Binder designs against a DUF433 domain-containing protein from Halobacteria

Target sequence: MSSTVQIVKTPDILHGKPRVEGTRVGVLQVGELVRQRQWSISEVADQLGLDDAQVRAATEYYDEHPELMDTLRAQKEARKRSVTQQSQAE

Starting binder sequence: SSEYEELLLNAVIKIFREMRNPNLSLDDIKRAVDRFYRSLKRTIRRYRLSAAQSRMVDRYYRKAKSARSVAEGRAAAKEFINMVLDMVFQ

Predicted starting complex, target first:
């Protein structure tokens, strides 16, 4: 088994956001679980159907690209806030 | 957005509006969560969404159903809603 798990960006998968190669699991999702929710590597792997090595690679990428992660998180939160605002307006 | 995303967002809007009532009992909260869960599972089944997404929905549902106070129930429902929004906007 290769010890090298690749993180890739493909325009038509997750809108080009970084993901674990061979999956549709985004780096931001993995990193938020490990770093913000403090889930163990194995718990995240089990929950998302990944190997421990895949979770570690995604978490490493997350840690190494904090500005990108901040940008992606802000974009996601803005879209989520738009839904909340829509529900209040009715 | 796709048809299934619209269904998920409609379910979120519905439970969000139900939860605006400040006088809900713990049982009321759990019934709102039950309706939300059923809507999510119907959408997951119809559009054959991933096993990982299904397991995540089940995890948050179980947490909300285990709440022992109104405050705990509201917090768990909010977390559940937030997780579904993350799923849509990942």
């Amino acid at each position: 088994m290769s010890s090298t798990v690749q993180i890739v960006k493909t325009p038509d998968i997750l809108h080009g956001k970084p993901r674990v190669e061979g999956t549709r699991v985004g780096v931001l999702q993995v990193g938020e679980l490990v770093r913000q929710r403090q889930w163990s590597i194995s718990e995240v792997a089990d929950q998302l159907g990944l190997d421990d090595a895949q979770v570690r690679a995604a978490t490493e990428y997350y840690d190494e690209h904090p500005e990108l992660m901040d940008t992606l998180r802000a974009q996601k939160e803005a879209r989520k806030r738009s839904v909340t605002q829509q529900s209040q307006a009715e | 957005s796709s048809e299934y995303e619209e269904l998920l967002l409609n379910a979120v809007i519905k439970i969000f509006r139900e939860m605006r009532n400040p006088n809900l009992s713990l049982d009321d909260i759990k019934r709102a969560v039950d309706r939300f869960y059923r809507s999510l599972k119907r959408t997951i089944r119809r559009y054959r969404l991933s096993a990982a997404q299904s397991r995540m929905v089940d995890r948050y549902y179980r947490k909300a159903k285990s709440a022992r106070s109104v405050a705990e129930g509201r917090a768990a429902a909010k977390e559940f809603i937030n997780m579904v929004l993350d799923m849509v906007f990942q």

The structures and binding effects described here come from computational prediction, and none has been measured.

1. After Arg55Leu, the binder is predicted to bind about as tightly as the starting design. Arg55, in the binder's third helix, donates a hydrogen bond to the backbone of target Gln47. Leucine cannot do this and only grazes target Asp46 and Gln47. Elsewhere, binder Arg17 trades packing against target Glu90 for a hydrogen bond to the backbone of target Ala89, and binder Arg20 pairs with Glu90. The bond from Arg55 seems dispensable, or is offset by these shifts. The starting design remains the incumbent.

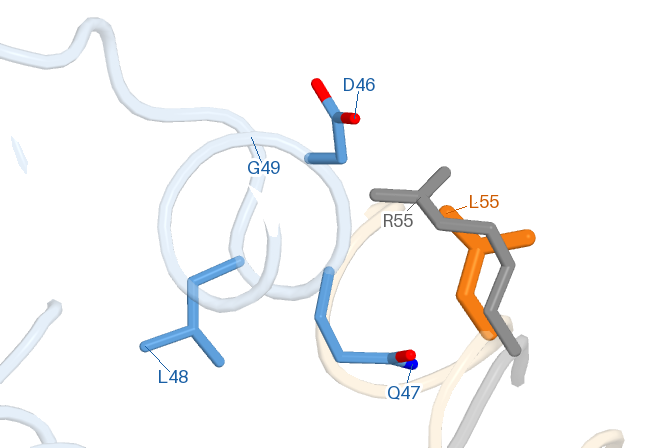
Arg55Leu beside target Asp46, Gln47, Leu48 and Gly49, with the old side chain in gray, the new one in orange and the target's residues in blue. Each close-up shows one of several predicted models, with close polar atoms joined by dashes; a bond that most other predictions lack is treated as absent in the text.

2. The design carrying Leu9Phe is predicted to underperform the incumbent in binding the target. Leu9, in the first helix, rests against target Val83. With phenylalanine there, the binder cannot be placed on the target with confidence, so its new contacts are unknown. A rigid ring may be too bulky for this spot, and the replacement is dropped.

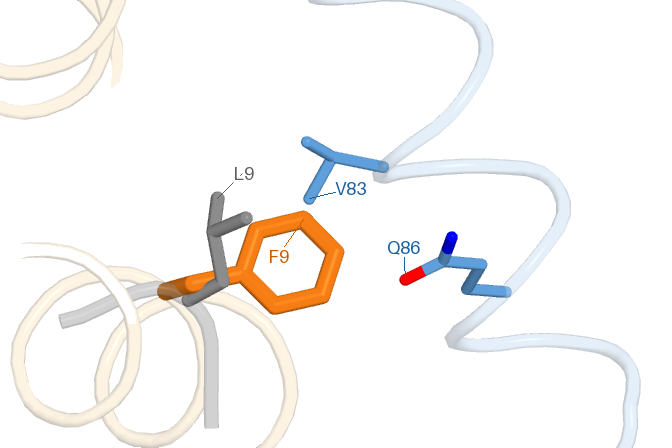
Leu9Phe with target Val83 and Gln86.

3. The Asp86Ser variant is expected to bind much less strongly. Asp86, in the fourth helix, lies against target Lys76 and forms salt bridges with it and target Lys80, although the like-charged target Glu77 is close. Serine is shorter and neutral, and the variant has no reliable predicted placement. The acid plausibly helps hold this binder in its present orientation, and the incumbent keeps it.

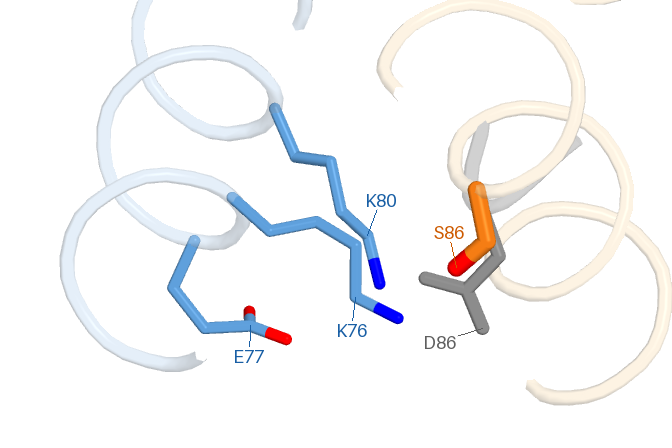
Asp86Ser with target Lys76, Glu77 and Lys80.

4. After Arg17Glu and Leu85Met, the binder is predicted to bind more loosely. Arg17, in the first helix, packs against target Ser87 and Glu90, hydrogen-bonds to the Ser87 backbone and pairs its charge with Glu90. Leu85, in the fourth helix, sits on target Lys80 and Val83. The variant's position on the target is uncertain. Placing an acid near Glu90 is a natural suspect, but the methionine could also contribute, and neither replacement is kept.

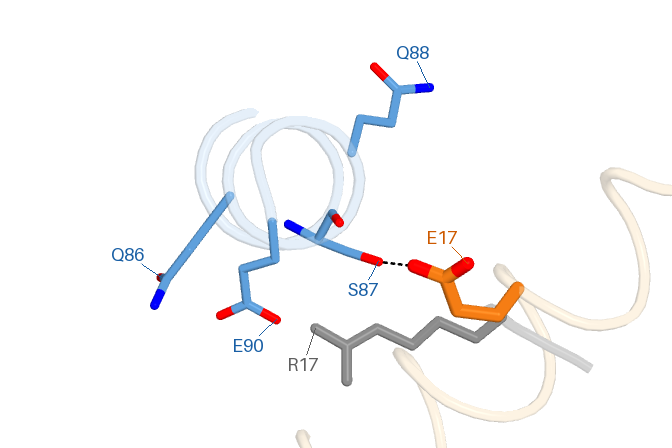
Arg17Glu with target Gln86, Ser87, Gln88 and Glu90.

5. With Arg55Tyr and Phe89Ser, the design is expected to fall far short of the incumbent, and no trustworthy arrangement of the complex emerges. Arg55 supplies the hydrogen bond to the target Gln47 backbone, while Phe89, late in the fourth helix, covers target Arg79, Lys80 and Val83. Serine offers little to the valine or to the long aliphatic stems of those basic residues. Since position 55 tolerates leucine, losing the phenylalanine is the likelier cause, though tyrosine may bring problems of its own. Both are discarded.

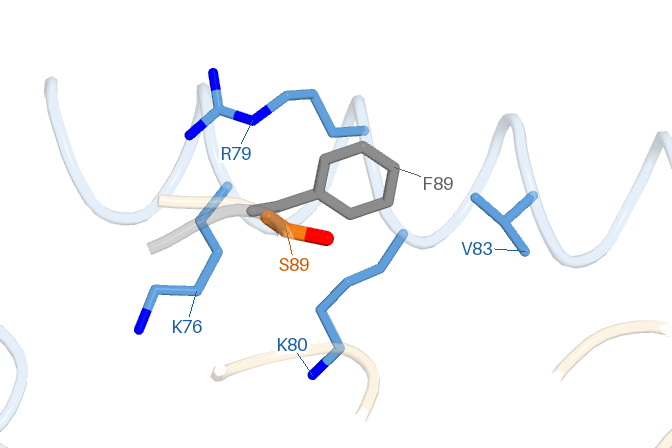
Phe89Ser with target Lys76, Arg79, Lys80 and Val83.

6. The Phe16Met variant is predicted to bind much more strongly. Phe16, in the first helix, touches target Thr84, whereas methionine reaches target Ser87 as well. Binder Arg20 gains packing against target Gln88 and binder Arg55 gains a hydrogen bond to the backbone of target Asp46, while binder Leu9 leaves target Val83. A slim, flexible side chain may fit along this target helix better than a ring does. This design becomes the incumbent.

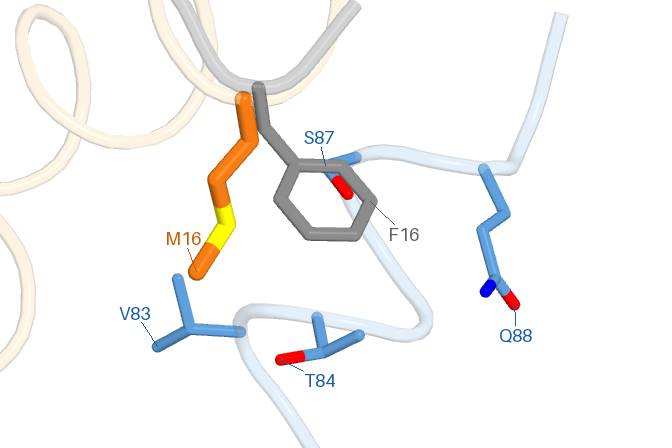
Phe16Met with target Val83, Thr84, Ser87 and Gln88.

7. After Met56Leu and Asp86Ser, the binder is expected to bind about as well as the incumbent, but it sits differently on the target. Met56, in the third helix, packs against target Trp39 and Gln47, while leucine finds no lasting contact. Ser86 gives up the salt bridges to target Lys76 and Lys80 and just brushes target Gln29. The contrast with design 3 suggests that the value of Asp86 depends on the surrounding sequence and binding orientation. The incumbent stands.

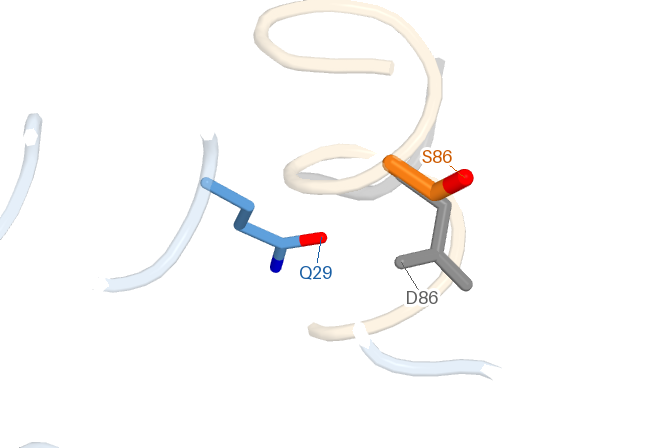
Asp86Ser near target Gln29, with the old binder superimposed on the new pose.

8. The design carrying Met87Phe roughly matches the incumbent in predicted binding. Neither side chain at this fourth-helix position makes a persistent contact with the target. The salt bridge between binder Arg17 and target Glu90 disappears without evident cost, suggesting that it contributes little here. Met87 stays.

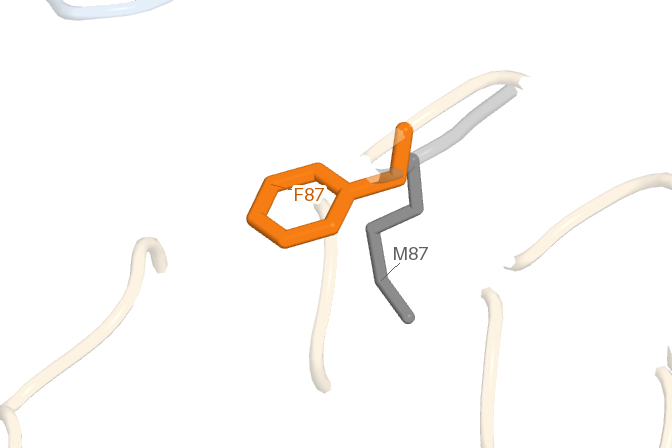
Met87Phe, with no target residue near enough to draw.

9. The variant with Asp86Thr and Phe89Leu is predicted to bind far less strongly. Thr86 loses the salt bridges to target Lys76 and Lys80. Leu89 still touches target Arg79 and Lys80, but lacks the phenylalanine's packing against target Val83 and its backbone hydrogen bond to target Lys17. Binder Gln90 gains a hydrogen bond to the backbone of target Gly26, yet binder Met56 and Arg59 leave target Trp39, and binder Tyr60 loses its hydrogen bond to target Arg37. Weakening the fourth helix's hold seems to disturb the third helix too. The replacements cannot be judged separately, and neither is retained.

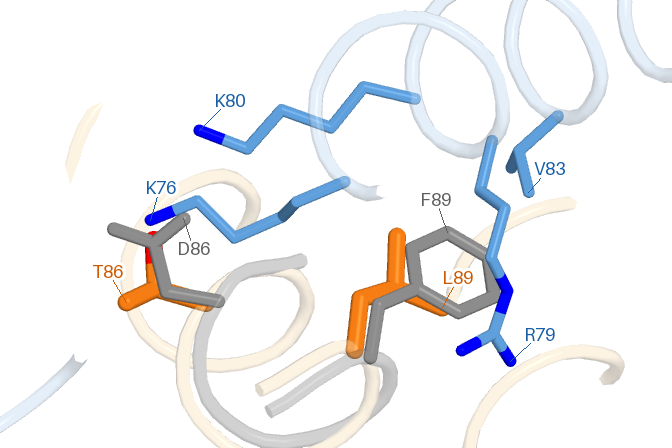
Phe89Leu and Asp86Thr with target Lys76, Arg79, Lys80 and Val83.

10. After Arg42Ser, the binder is expected to bind much as before. Position 42 lies in the second helix, and neither residue engages the target steadily. Removing a positive charge away from the interface appears to matter little, and the incumbent is unchanged.

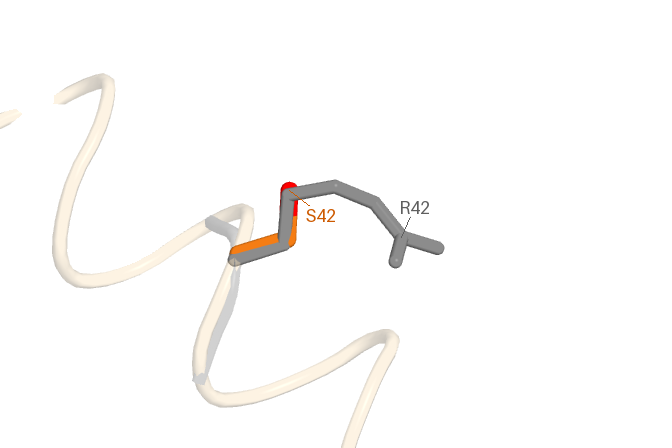
Arg42Ser, with no target residue within drawing range.

11. With Ala52Tyr, the design is predicted to bind less well than the incumbent. Ala52, early in the third helix, sits against target Leu48, and tyrosine extends this contact to target Gln47. Binder Arg55 gains a hydrogen bond to Gln47 but loses the one to the target Asp46 backbone, and binder Met56 and Arg59 lose their contacts with Gln47. Binder Phe89 picks up target Lys76. The ring may crowd its neighbors away from Gln47, costing more than it adds, so alanine stays.

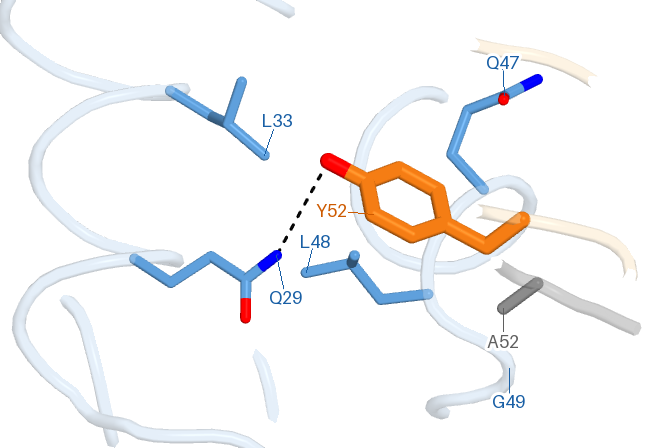
Ala52Tyr with target Gln29, Leu33, Gln47, Leu48 and Gly49.

12. The Ile13Leu variant is expected to bind less strongly. Both isomers pack from the first helix against target Val83, Gln86 and Ser87, but with leucine, binder Arg17 loses its hydrogen bond to the Ser87 backbone. Moving the side-chain branch may subtly change how the helices meet, even though the partners remain the same. The incumbent keeps Ile13.

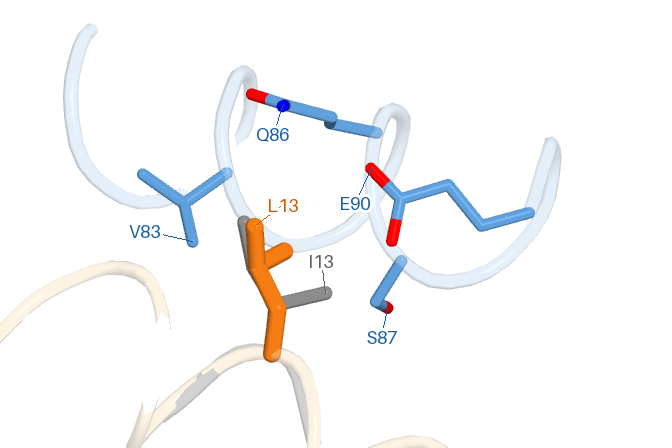
Ile13Leu with target Val83, Gln86, Ser87 and Glu90.

13. After Leu49Gly and Lys63Ile, the binder is predicted to bind tighter. Position 49 is in the loop before the third helix and position 63 is within that helix, and neither has a stable target contact before or after. Binder Arg59 gains a salt bridge with target Glu43, while binder Arg17 loses its salt bridge with target Glu90 and binder Tyr60 its hydrogen bond to target Arg37. These exchanges do not clearly explain the gain, which may come from a change in how the third helix sits. Both replacements enter the new incumbent, with their separate effects unknown.

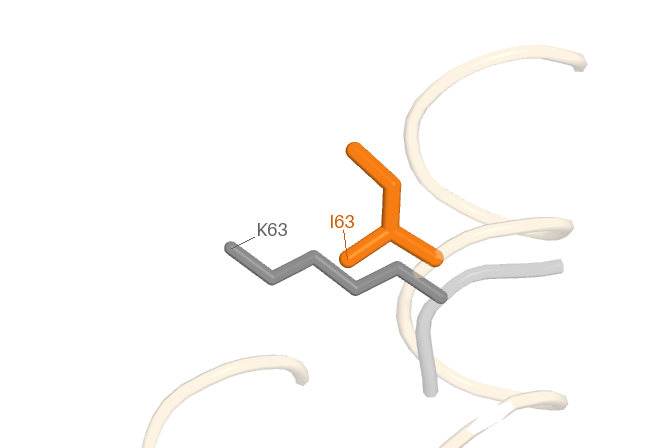
Lys63Ile, with no target residue close enough to show.

14. The design carrying Glu79Asp is expected to bind about as well as the incumbent. Either acid at this fourth-helix position forms a salt bridge with target Arg37. The long, flexible arginine can presumably accommodate the shorter reach of aspartate. With no clear advantage to the replacement, Glu79 stays.

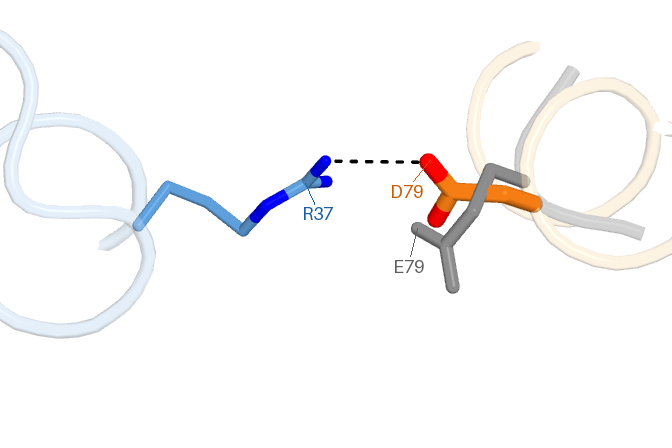
Glu79Asp with target Arg37.

15. The Gln53Met variant is computed to bind much more strongly. Neither residue at this third-helix position holds a contact with the target, so the benefit appears indirect. Nearby, binder Met56 gains packing against target Leu33, and the binder's terminal Gln90 gains a hydrogen bond to the backbone of target Arg24. Methionine may steady the helix or help position Met56, although the contacts do not establish how. This design takes over as the incumbent.

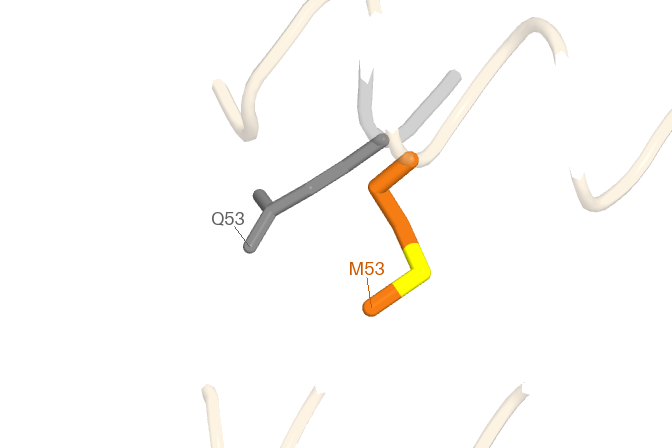
Gln53Met, with no target residue near enough to appear.

16. After Tyr60Met and Gln90Asp, the binder is expected to bind more loosely. Tyr60, in the third helix, only skims target Trp39, and methionine makes no sustained contact. Gln90 packs against target Leu14 and Gln29, bonds through its backbone to target Lys17, and hydrogen-bonds to the backbone of target Arg24 and Gly26. Asp90 keeps only Gln29 among these partners, bonding to its backbone, and forms a salt bridge with target Lys76, which binder Asp86 loses. Binder Met56 also leaves target Leu33, despite new contacts from binder Ala52 and Arg55 to target Gln47 and from binder Met83 to target Arg37. Aspartate's side chain cannot donate hydrogen bonds as glutamine's does, a plausible cause, though Tyr60Met may share responsibility. Neither is kept.

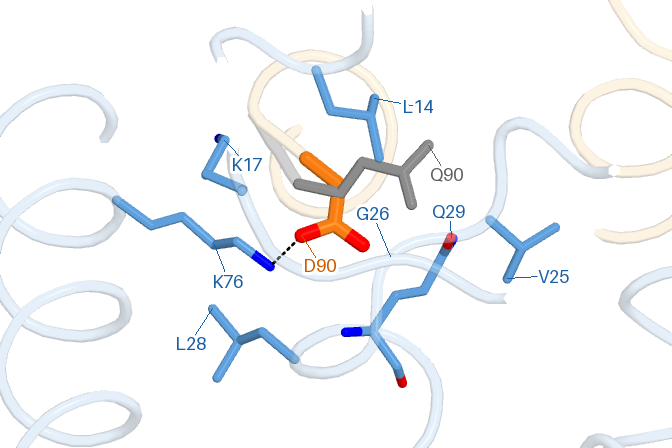
Gln90Asp with target Leu14, Lys17, Val25, Gly26, Leu28, Gln29 and Lys76.

17. With Arg55Gln and Leu85Phe, the design is predicted to underperform the incumbent by a wide margin. Arg55 hydrogen-bonds to the backbone of target Asp46 and Gln47, whereas Gln55 bonds only to Gln47, through its own backbone. Phe85 touches target Lys80 and Val83 just as leucine does. Binder Arg59 gains contacts with Gln47, binder Met56 loses target Leu33, and binder Asp86 is no longer close to target Glu77. Given the earlier tolerance of Arg55Leu, the bulk of Phe85 is the stronger suspect, but it is not isolated. The incumbent holds.

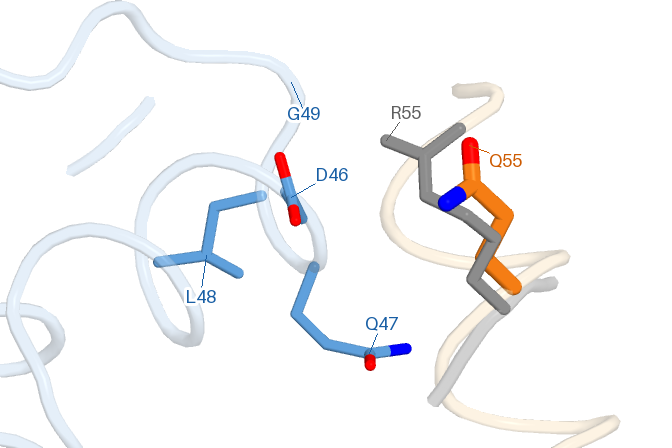
Arg55Gln with target Asp46, Gln47, Leu48 and Gly49.

18. The Arg17Lys variant is expected to bind about as strongly. Arginine packs against target Ser87 and hydrogen-bonds to the backbone of target Gln86, Ser87 and Ala89. Lysine gives up those bonds but keeps the packing, and it both lies against target Glu90 and forms a salt bridge with it. Either basic residue seems to suit the target's C-terminal end, and Arg17 remains.

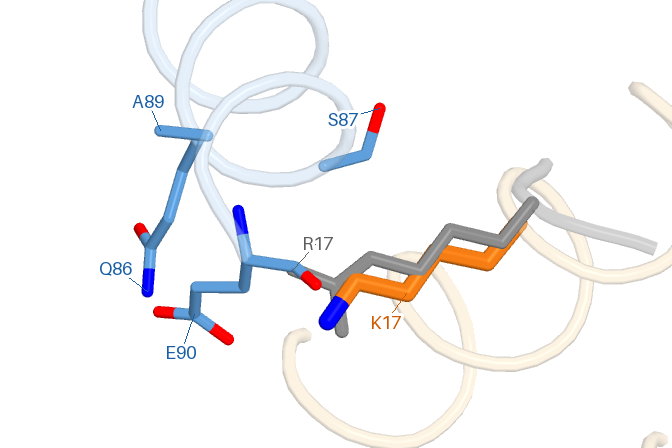
Arg17Lys with target Gln86, Ser87, Ala89 and Glu90.

19. After Tyr60Ala and Leu85Phe, the binder is predicted to bind far more loosely. Alanine removes the slight contact of Tyr60 with target Trp39, and Phe85 again sits on target Lys80 and Val83. Binder Leu9 gains packing against Val83 and binder Phe89 against target Lys76, but binder Arg59 loses its salt bridge with target Glu43, and binder Asp86 again loses its proximity to target Glu77. The large loss shared with design 17 suggests that a ring at position 85 shifts the fourth helix unfavorably, although Tyr60 may also matter. Both replacements are set aside.

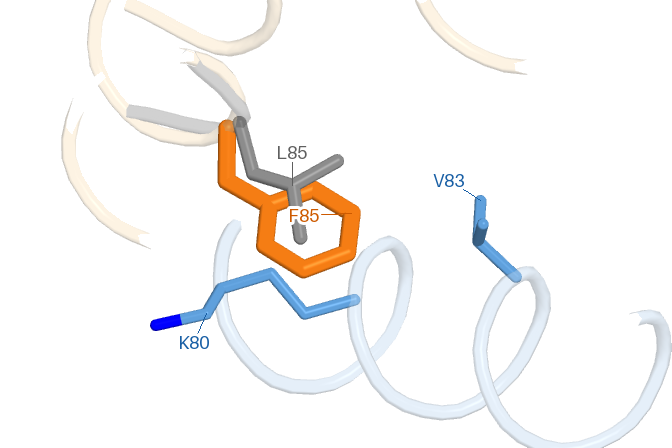
Leu85Phe with target Lys80 and Val83.

The best design overall is design 15, which carries Phe16Met, Leu49Gly, Gln53Met and Lys63Ile. It has a confidently modelled interface and is predicted to bind far more strongly than the starting binder.

Final binder sequence: SSEYEELLLNAVIKIMREMRNPNLSLDDIKRAVDRFYRSLKRTIRRYRGSAAMSRMVDRYYRIAKSARSVAEGRAAAKEFINMVLDMVFQ

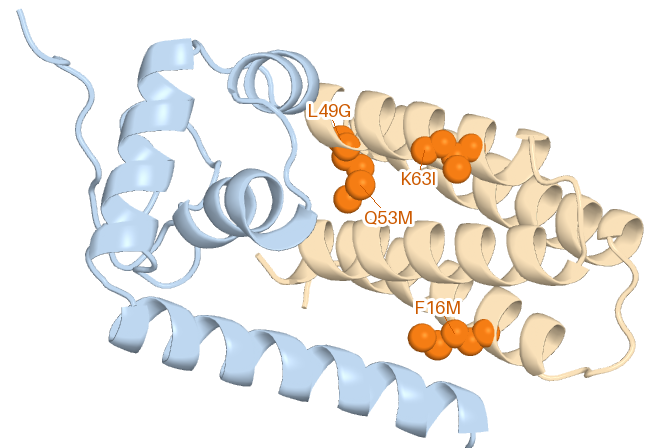
The final complex, with the target in pale blue, the binder in pale orange and the side chains that differ from the start as orange spheres.

The predictions favor a binder that meets the target's C-terminal helix with closely fitted hydrophobic side chains. On the binder's first helix, that means Ile13 against target Val83, Gln86 and Ser87, and Met16 against target Thr84 and Ser87. A basic residue at binder position 17 suits the end of the target chain, with binder Arg20 bonding alongside to Ser87. On the fourth helix, Leu85 and Phe89 cover target Lys80 and Val83. In this orientation, binder Asp86 complements target Lys76 and Lys80, and the terminal Gln90 bonds to the target loop at Arg24 and Gly26.

On the binder's third helix, the predictions favor a small Ala52 against target Leu48, Met56 across target Leu33, Trp39 and Gln47, and Arg59 opposite target Glu43. Either acid at binder position 79 can pair with target Arg37. Positions without direct contacts also deserve attention, since Met53 and the combination of Gly49 and Ile63 improve predicted binding.

The clearest things to avoid in the binder are the aromatic rings tried at positions 9, 16 and 52, leucine at 13, and loss of the acid at 86, which is tolerated only in a design modelled in another orientation. With less certainty, because they appear only in paired replacements, the predictions also disfavor phenylalanine at 85, smaller residues at 89, removal of Tyr60, and acids at 17 or 90.